The surface we followed lies on a bacterial pyridoxal phosphate homeostasis protein, where loops rich in acidic residues run between helices and a patch of strands bearing histidines, threonines and isoleucines. The binder covering it was a nanobody. All structures and binding effects here came from computation, with nothing measured.

Target sequence: MVDIATNLQRVRERIAAAAERVGRDPAEVTLVAVTKTHPPEVIRAAYELGLRHFGENRVEEAAGKVGELPEDITWHMVGHLQSRKAAPAVDLFDIVHSVDRVKLARRLDRFCAARDRTMPVLLEVNVSGEASKYGFPIADRDTLEAAIAEILTLPHVRIEGLMTMAPIVADPEDARPVFRGLRELRDALATRFPQVEWRHLSMGMTDDFEVAIEEGATIVRIGRAIFGPRGTR

Starting nanobody: EVQLVESGGGLVQPGGSLTLSCAASGSTSSINAMAWYRQAPGKKRELVAGIRTGGITYYMDSVKGRFTISRDNAKNSVYLQMNSLRAEDTAVYYCAAIVPGIPSKMYWGQGTLVTVSS

Backbone model:
């Protein structure tokens, strides 16, 4: 039997300890509870424990959950978003972490305009090359900057930071260069694009979030440490 | 910043109906959801019903089938139709606008009193 209350308390203690090790206020770190494979009743249990940020990887799965849960939840799209699913994504999600191309941003902008909405987005960057085939390649700064300049012309999409996926590693310290690389990129982009509030670094998951926090993460995306292994038996 | 103006509260008999309205003004394109909360004497404020900009609705269990939330996008307004009212529905009802973020920002109306009494 998964004890979400105990797991969440332990995760919160680990977040606080990691932030304090580097002189950060733990309140700077937002926990996004990743809910893939979990039904609404499990999510409601976490909501009753005070969680208000939940992340989903797939539009179709989120569509079965959002209307079953209270309106004060902030729903995060943290998985790869196909351009053809932008319309339902705008209806379901409050923030998209996975914008990795201008075409997607333009579609989000169009569907937000139709709904008189503005969508906060994070730009997904591929730092390691090993963790995912998605994200703007960090090595191609010119393409990323050109994309940012183009996205800034869109009135219904607002860039608020960056997101990355670290590779799966045995030692979480091996993910540290990925997280540092994203932070350093955010800092450079803030100089180049000062009109953007570069508020967020979405990085760090169950196995490496303490390291990510030490490197400046403002959003960590945690599933298994809260809800247990998928399909807990 | 978002301003909310509620109306429609009043005294109604058990079994009766009432419609609450809430108009939003200001930075309304940042709003992703609007909701009605209520607070009965001596109780905590609770979420009654909500509606997202895409039309997805939520209701607390005790009001399902009796209350209907709807919105008029052109007027930036949300409505709560309350039917089959009961004494336990007596409360101050608050409109809320939810601006998503980290953290989310909640804007509140002034409240409108609904009294269900003979």
């Amino acid at each position: 039997m998964v004890d979400i209350a105990t797991n969440l308390q332990r995760v919160r203690e680990r977040i606080a300890a990691a932030a304090e090790r580097v002189g950060r206020d733990p309140a700077e770190v937002t926990l996004v509870a990743v809910t893939k494979t979990h039904p609404p009743e499990v999510i409601r249990a976490a909501y009753e424990l005070g969680l208000r940020h939940f992340g989903e990887n797939r539009v179709e799965e989120a569509a079965g959950k959002v209307g079953e849960l209270p309106e004060d939840i902030t729903w995060h799209m943290v998985g790869h978003l196909q351009s053809r699913k932008a319309a339902p994504a705008v209806d379901l999600f409050d923030i998209v972490h996975s914008v990795d191309r201008v075409k997607l941003a333009r579609r989000l902008d169009r569907f937000c305009a139709a709904r008189d909405r503005t969508m906060p987005v994070l730009l997904e960057v591929n730092v390691s090359g090993e963790a995912s085939k998605y994200g703007f390649p960090i090595a191609d700064r010119d393409t990323l900057e050109a994309a940012i300049a183009e996205i800034l012309t869109l009135p219904h999409v607002r860039i608020e930071g960056l997101m990355t996926m670290a590779p799966i590693v045995a030692d979480p310290e091996d993910a540290r260069p990925v997280f540092r690389g994203l932070r350093e990129l955010r800092d450079a982009l803030a100089t180049r694009f000062p009109q953007v509030e570069w508020r967020h670094l979405s990085m760090g998951m169950t196995d490496d979030f303490e390291v990510a926090i030490e490197e400046g993460a403002t959003i960590v995306r945690i599933g298994r440490a809260i809800f247990g292994p998928r399909g807990t038996r | 910043e978002v301003q909310l103006v509620e109306s429609g509260g009043g005294l109604v008999q058990p079994g009766g109906s009432l419609t609450l309205s809430c108009a939003a003004s200001g930075s309304t394109s940042s709003i992703n959801a609007m909701a009605w909360y209520r607070q009965a004497p001596g109780k905590k404020r609770e979420l009654v019903a909500g509606i997202r900009t895409g039309g997805i609705t939520y209701y607390m269990d005790s009001v399902k089938g009796r209350f209907t939330i709807s919105r008029d996008n052109a007027k930036n307004s949300v409505y709560l139709q309350m039917n089959s009212l009961r004494a336990e529905d007596t409360a101050v009802y608050y409109c809320a606008a939810i601006v998503p973020g980290i953290p989310s920002k909640m804007y509140w109306g002034q409240g409108t009193l609904v009294t269900v009494s003979s």

Residues are numbered sequentially along each chain, not by an antibody scheme.

## Round 1

We began with Ser29→Asn, Ile51→Ala, Thr53→Lys and Pro100→Tyr. Ser29 had contacted target Asp116 and Thr118, Ile51 had grazed Glu71, Thr53 had rested on Arg117, and Pro100 on Asp94. For this variant, predicted affinity fell sharply relative to the start.

Tyr100 hydrogen-bonded to target Glu71, but the backbone bond to Thr118 vanished, as did packing against Arg117 and Pro70. Those losses probably outweighed the gains, though no single substitution could be blamed.

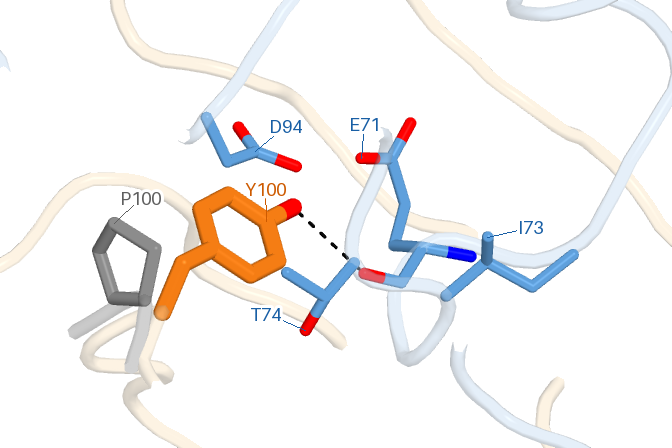
Pro100→Tyr near target Glu71 and Asp94, with the old side chain gray, the new one orange and target residues blue. Only one of the repeated predictions is pictured each time, with dashes for its possible hydrogen bonds; a bond that most other predictions lack is treated as absent in the text.

## Round 2

Gly54→Asn changed a CDR2 residue that had only brushed target Asp91. In this variant, the binder's modelled hold was much weaker than the starting design's.

Asn54 bonded to the backbone of target Asp91, while binder Ser29 and Thr53 lost their contacts. Accommodating a side chain here may have pulled them away.

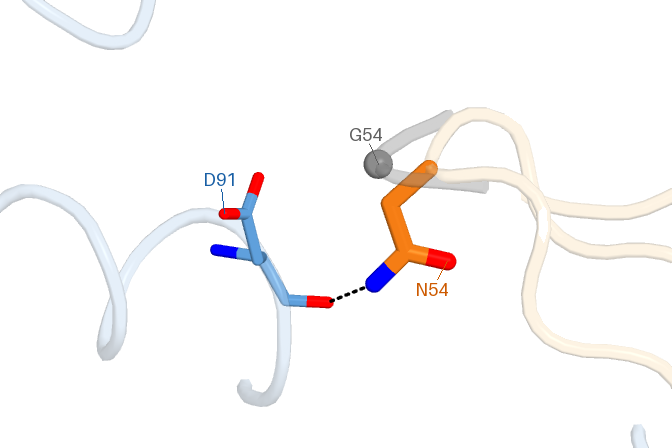
Gly54→Asn beside target Asp91.

## Round 3

Next came Ile31→Tyr, Ile98→Tyr, Ile102→Val and Ser104→Gln. Ile31 had skimmed target Arg117, Ile98 had leaned on Glu71, and Ser104 had bonded to Thr74. Ile102 had sat against the target's strands at Thr30, His76, His200 and Ile219. Set against the current lead, the variant was predicted to bind more weakly.

Tyr98 and Gln104 added contacts, but the smaller Val102 no longer reached target His76, and CDR1 lost bonds to Thr118 and Asp94. Either loss might have mattered.

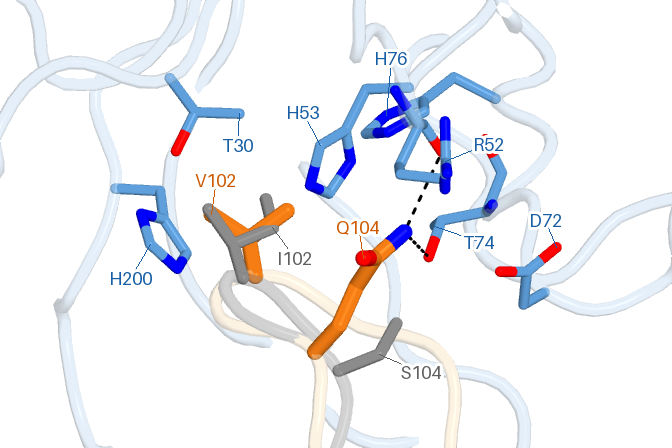
Ile102→Val and Ser104→Gln among target Thr30, His53, Thr74, His76 and His200.

## Round 4

Ile56→Thr replaced a CDR2 side chain nestled against target Val66 and Leu92. Computed affinity dropped far below the current lead's.

The variant could not be placed reliably on the target. In this pose, the binder may have depended on hydrophobic contact that the smaller, polar threonine could not supply.

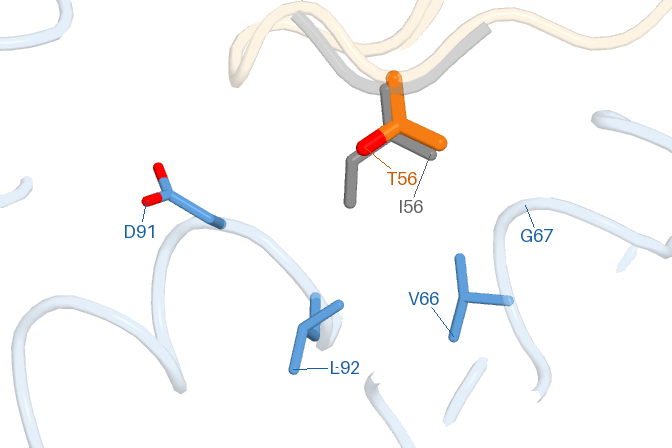
Ile56→Thr near target Val66 and Leu92.

## Round 5

Arg52→Tyr was paired with Gly54→Asn. Arg52 had formed salt bridges with target Glu71 and Asp94 and contacted Val66 and Ile73, while Gly54 lay near Asp91. The binder's predicted hold was far weaker.

No trustworthy pose emerged. Removing a positive charge from this acidic site plausibly hurt, but Asn54 had already been costly alone, leaving the tyrosine's share unknown.

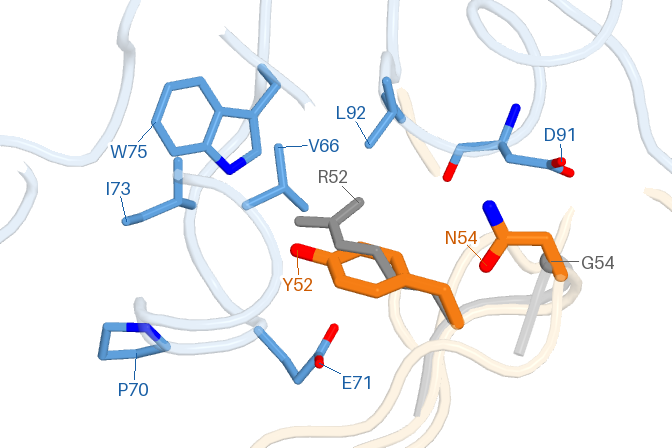
Arg52→Tyr and Gly54→Asn, overlaid on the earlier pose, near target Val66, Glu71, Ile73 and Asp91.

## Round 6

Thr53→Tyr enlarged the CDR2 residue resting on target Arg117. Compared with the current lead, still the starting design, the variant was expected to bind more weakly.

Tyr53 lay against target Arg115 and Arg117 and bonded to the Arg115 backbone. These contacts did not explain the decline.

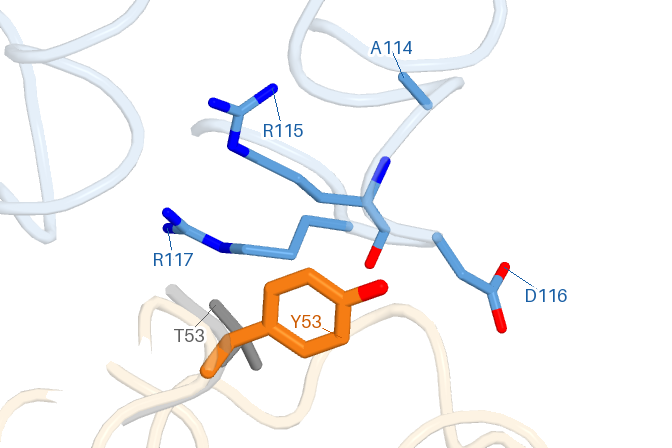
Thr53→Tyr beside target Arg115, Asp116 and Arg117.

## Round 7

Ile102→Phe changed the CDR3 residue seated on target Thr30, His76, His200 and Ile219. Predicted affinity rose, and this variant became the current lead.

Phe102 kept those partners and also reached target His53 and Ile95. A broad aromatic ring probably covered this patch of histidine rings and aliphatic side chains more fully.

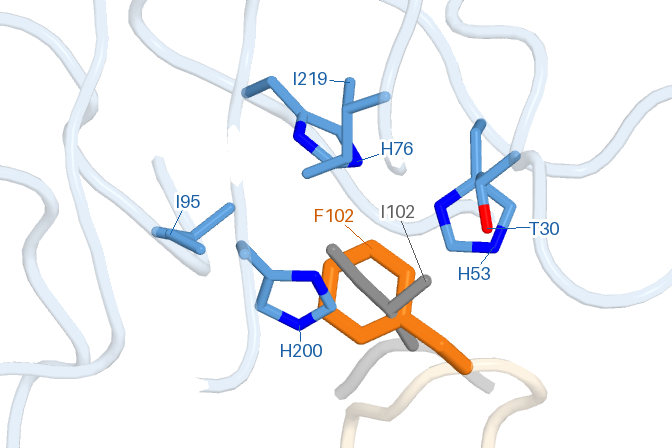
Ile102→Phe among target Thr30, His53, His76, Ile95, His200 and Ile219.

## Round 8

Asn32→Arg came with Ser104→Leu. In the starting design, Asn32 had hydrogen-bonded to target Asp94 and Arg117, and Ser104 to Thr74. The binder's modelled hold was stronger than the current lead's, and both substitutions were carried forward.

The pose shifted. Arg32 bonded to the backbone of target Glu71 and Ile73 and took over the Asp94 salt bridge from binder Arg52. Leu104 settled against target Asp72 and Asp94, and framework Tyr37 gained a bond to Asp72. Arginine's reach and charge likely suited these acidic loops, although this round could not apportion the credit.

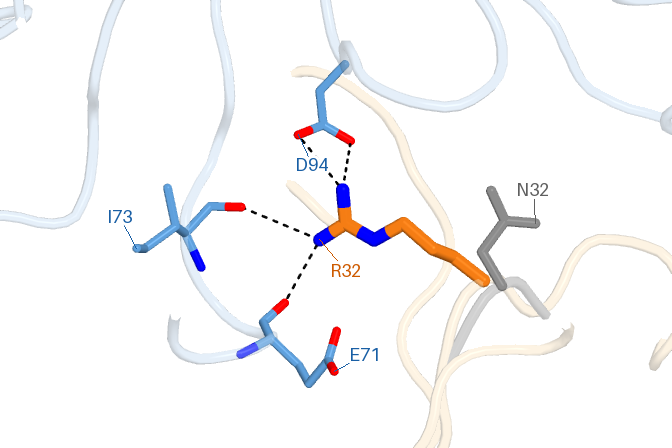
Asn32→Arg near target Glu71, Ile73 and Asp94, with the old binder overlaid on the new pose.

## Round 9

This round combined Ser29→His, Ile56→Ser, Tyr58→Ser and Val99→Thr. Ser29 had bonded to target Asp116, Ile56 had by now moved onto Gly67, and Tyr58 covered Leu69 and Pro70. Val99 had no stable partner. Against the current lead, the variant was predicted to bind more tightly, and all four substitutions stayed.

Ser56 bonded to the backbone of target Gly67, and Ser58 to Glu71, whereas His29 made only glancing contact and Thr99 none that persisted. The serines' hydrogen bonds offered a plausible explanation, though neither was tested alone. The shift in pose may explain why position 56 accepted a polar residue here, unlike in round 4.

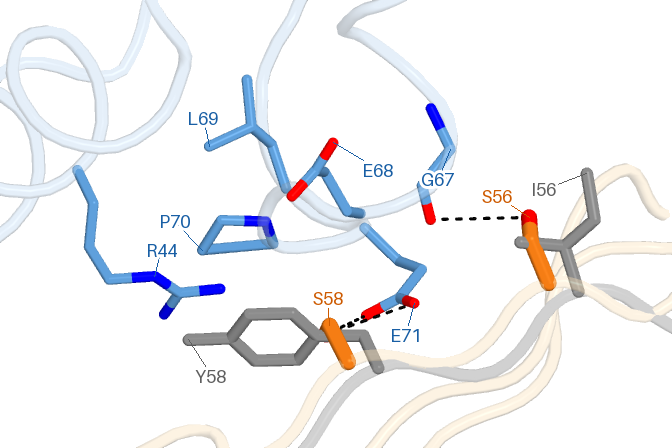
Tyr58→Ser and Ile56→Ser along the target stretch from Gly67 to Glu71.

## Round 10

Leu104→Ser restored the original residue where leucine had pressed against target Asp72 and Asp94. Computed affinity fell relative to the current lead.

Ser104 recovered hydrogen bonding to target Thr74 but gave up leucine's packing. Even beside acidic residues, that close fit was apparently worth more.

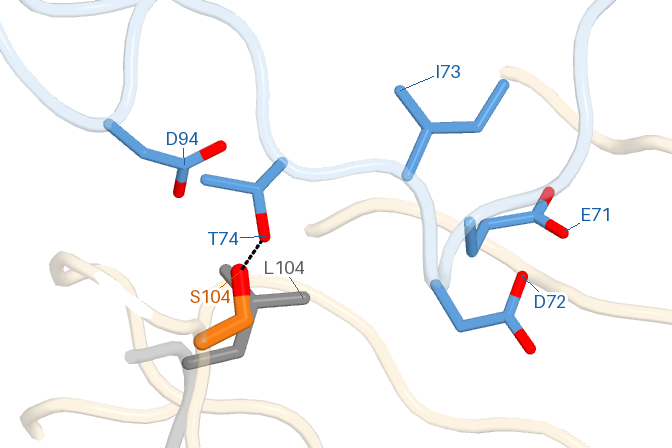
Leu104→Ser near target Asp72, Thr74 and Asp94.

## Round 11

His29→Ser, Ser56→Asp, Ser58→Phe and Phe102→Pro came together. His29 had grazed target Arg115 and Asp116, the serines had bonded to Gly67 and Glu71, and Phe102 had covered the strand patch. The binder's expected hold was much weaker.

Without a dependable pose, the causes remained guesses. Proline removed the aromatic ring, aspartate brought negative charge toward an acidic surface, and phenylalanine replaced a small hydrogen-bonding side chain.

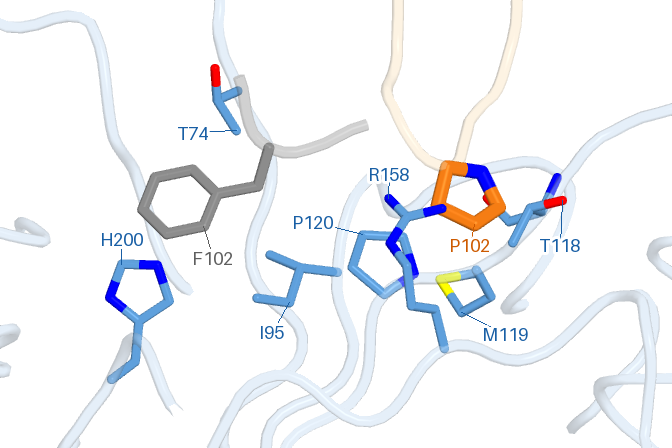
Phe102→Pro, overlaid on the earlier pose, near target Ile95, Pro120 and His200.

## Round 12

Arg32→Asn reverted the CDR1 residue that engaged target Glu71, Ile73 and Asp94. Beside the current lead, this variant was predicted to bind more weakly.

Asn32 found no lasting partner, and Phe102 lost touch with target Thr30, although binder Arg52 gained a salt bridge to Glu71. The shorter, neutral amide seemed unable to do arginine's job in this pose.

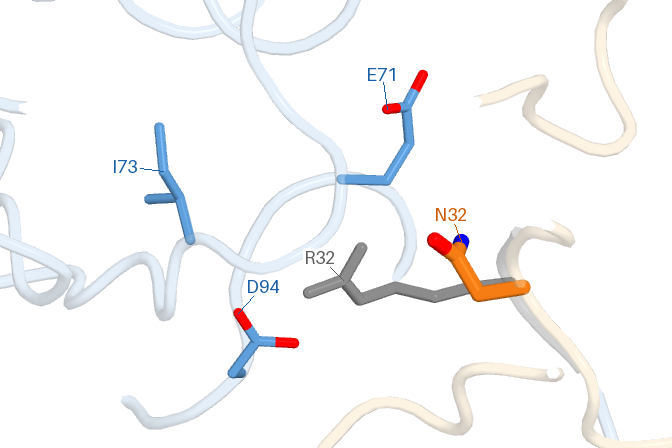
Arg32→Asn beside target Glu71, Ile73 and Asp94.

## Round 13

Arg52→Lys exchanged a residue that had bonded to the backbone of target Val66 and lain against Val66 and Glu71. Predicted affinity stayed about level, and the current lead kept its arginine.

Lys52 bonded to the backbone of target Gly67 and Leu69 and formed a salt bridge with Glu71. Either long, positive side chain appeared able to find partners here.

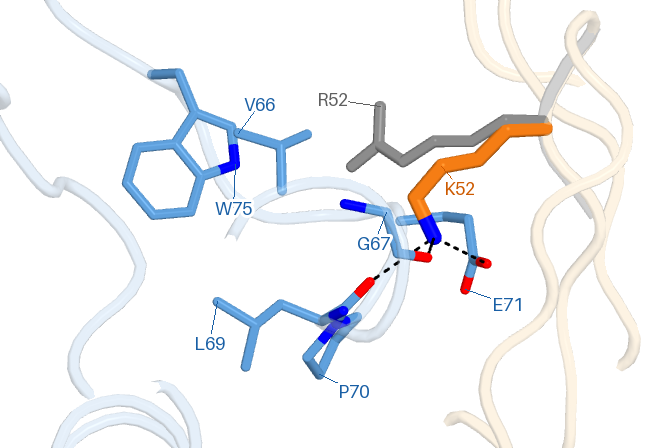
Arg52→Lys near target Val66, Gly67, Leu69 and Glu71.

## Round 14

Here the substitutions were Arg32→Leu, Ile51→Thr, Ser56→Tyr and Gly101→Ala. Arg32 had bonded to target Glu71, Ile73 and Asp94, and Ser56 to Gly67, while Ile51 and Gly101 had hardly met the target. The binder's computed hold was far weaker.

No convincing placement was found. Losing Arg32 probably contributed, given round 12, and the bulky Tyr56 may have crowded the target helix, but the effects could not be separated.

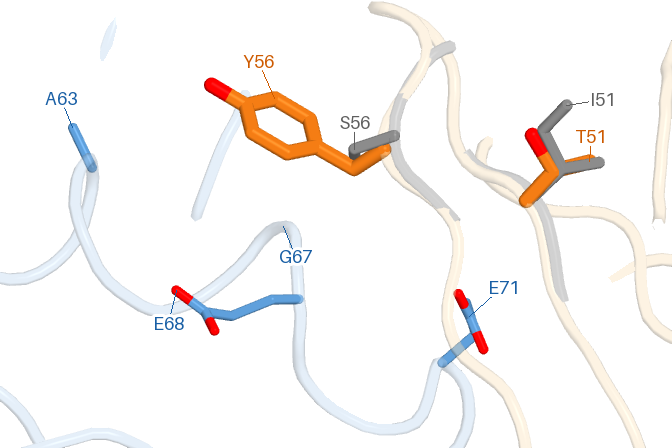
Ser56→Tyr and Ile51→Thr, overlaid on the earlier pose, near target Ala63, Gly67, Glu68 and Glu71.

## The resulting design

The best design overall came from round 9 and was predicted to bind far better than the start, with a confidently modelled interface. It carried Ser29→His, Asn32→Arg, Ile56→Ser, Tyr58→Ser, Val99→Thr, Ile102→Phe and Ser104→Leu.

Final nanobody: EVQLVESGGGLVQPGGSLTLSCAASGSTHSIRAMAWYRQAPGKKRELVAGIRTGGSTSYMDSVKGRFTISRDNAKNSVYLQMNSLRAEDTAVYYCAAITPGFPLKMYWGQGTLVTVSS

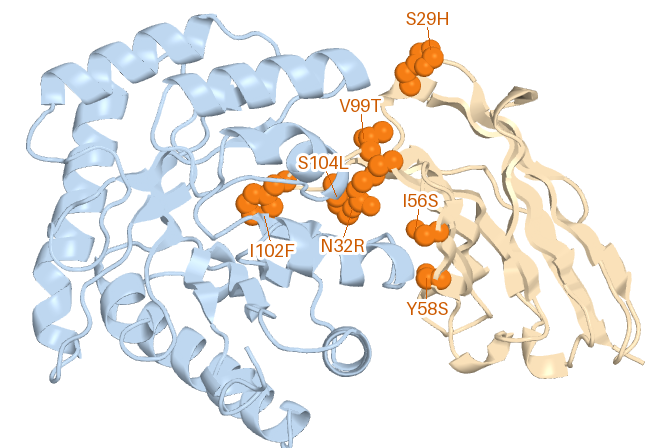
The final complex, with the target pale blue, the binder pale orange and side chains differing from the start as orange spheres.

So what did this target want? The predictions most clearly favored three binder residues: an aromatic Phe102 on the strand patch, a long, positive Arg32 reaching target Asp94 and the nearby loop backbone, and a nonpolar Leu104 against target Asp72 and Asp94. Binder position 52 accepted either arginine or lysine. Small hydrogen-bonding residues at 56 and 58 seemed to suit target Gly67 and Glu71, though only on evidence from grouped substitutions in the shifted pose.

The predictions argued against asparagine at binder position 54, tyrosine at 53, threonine at 56 in the original pose, and returning to the shorter residues at 32 and 104. They also warned against gaining a local hydrogen bond at the cost of established contacts.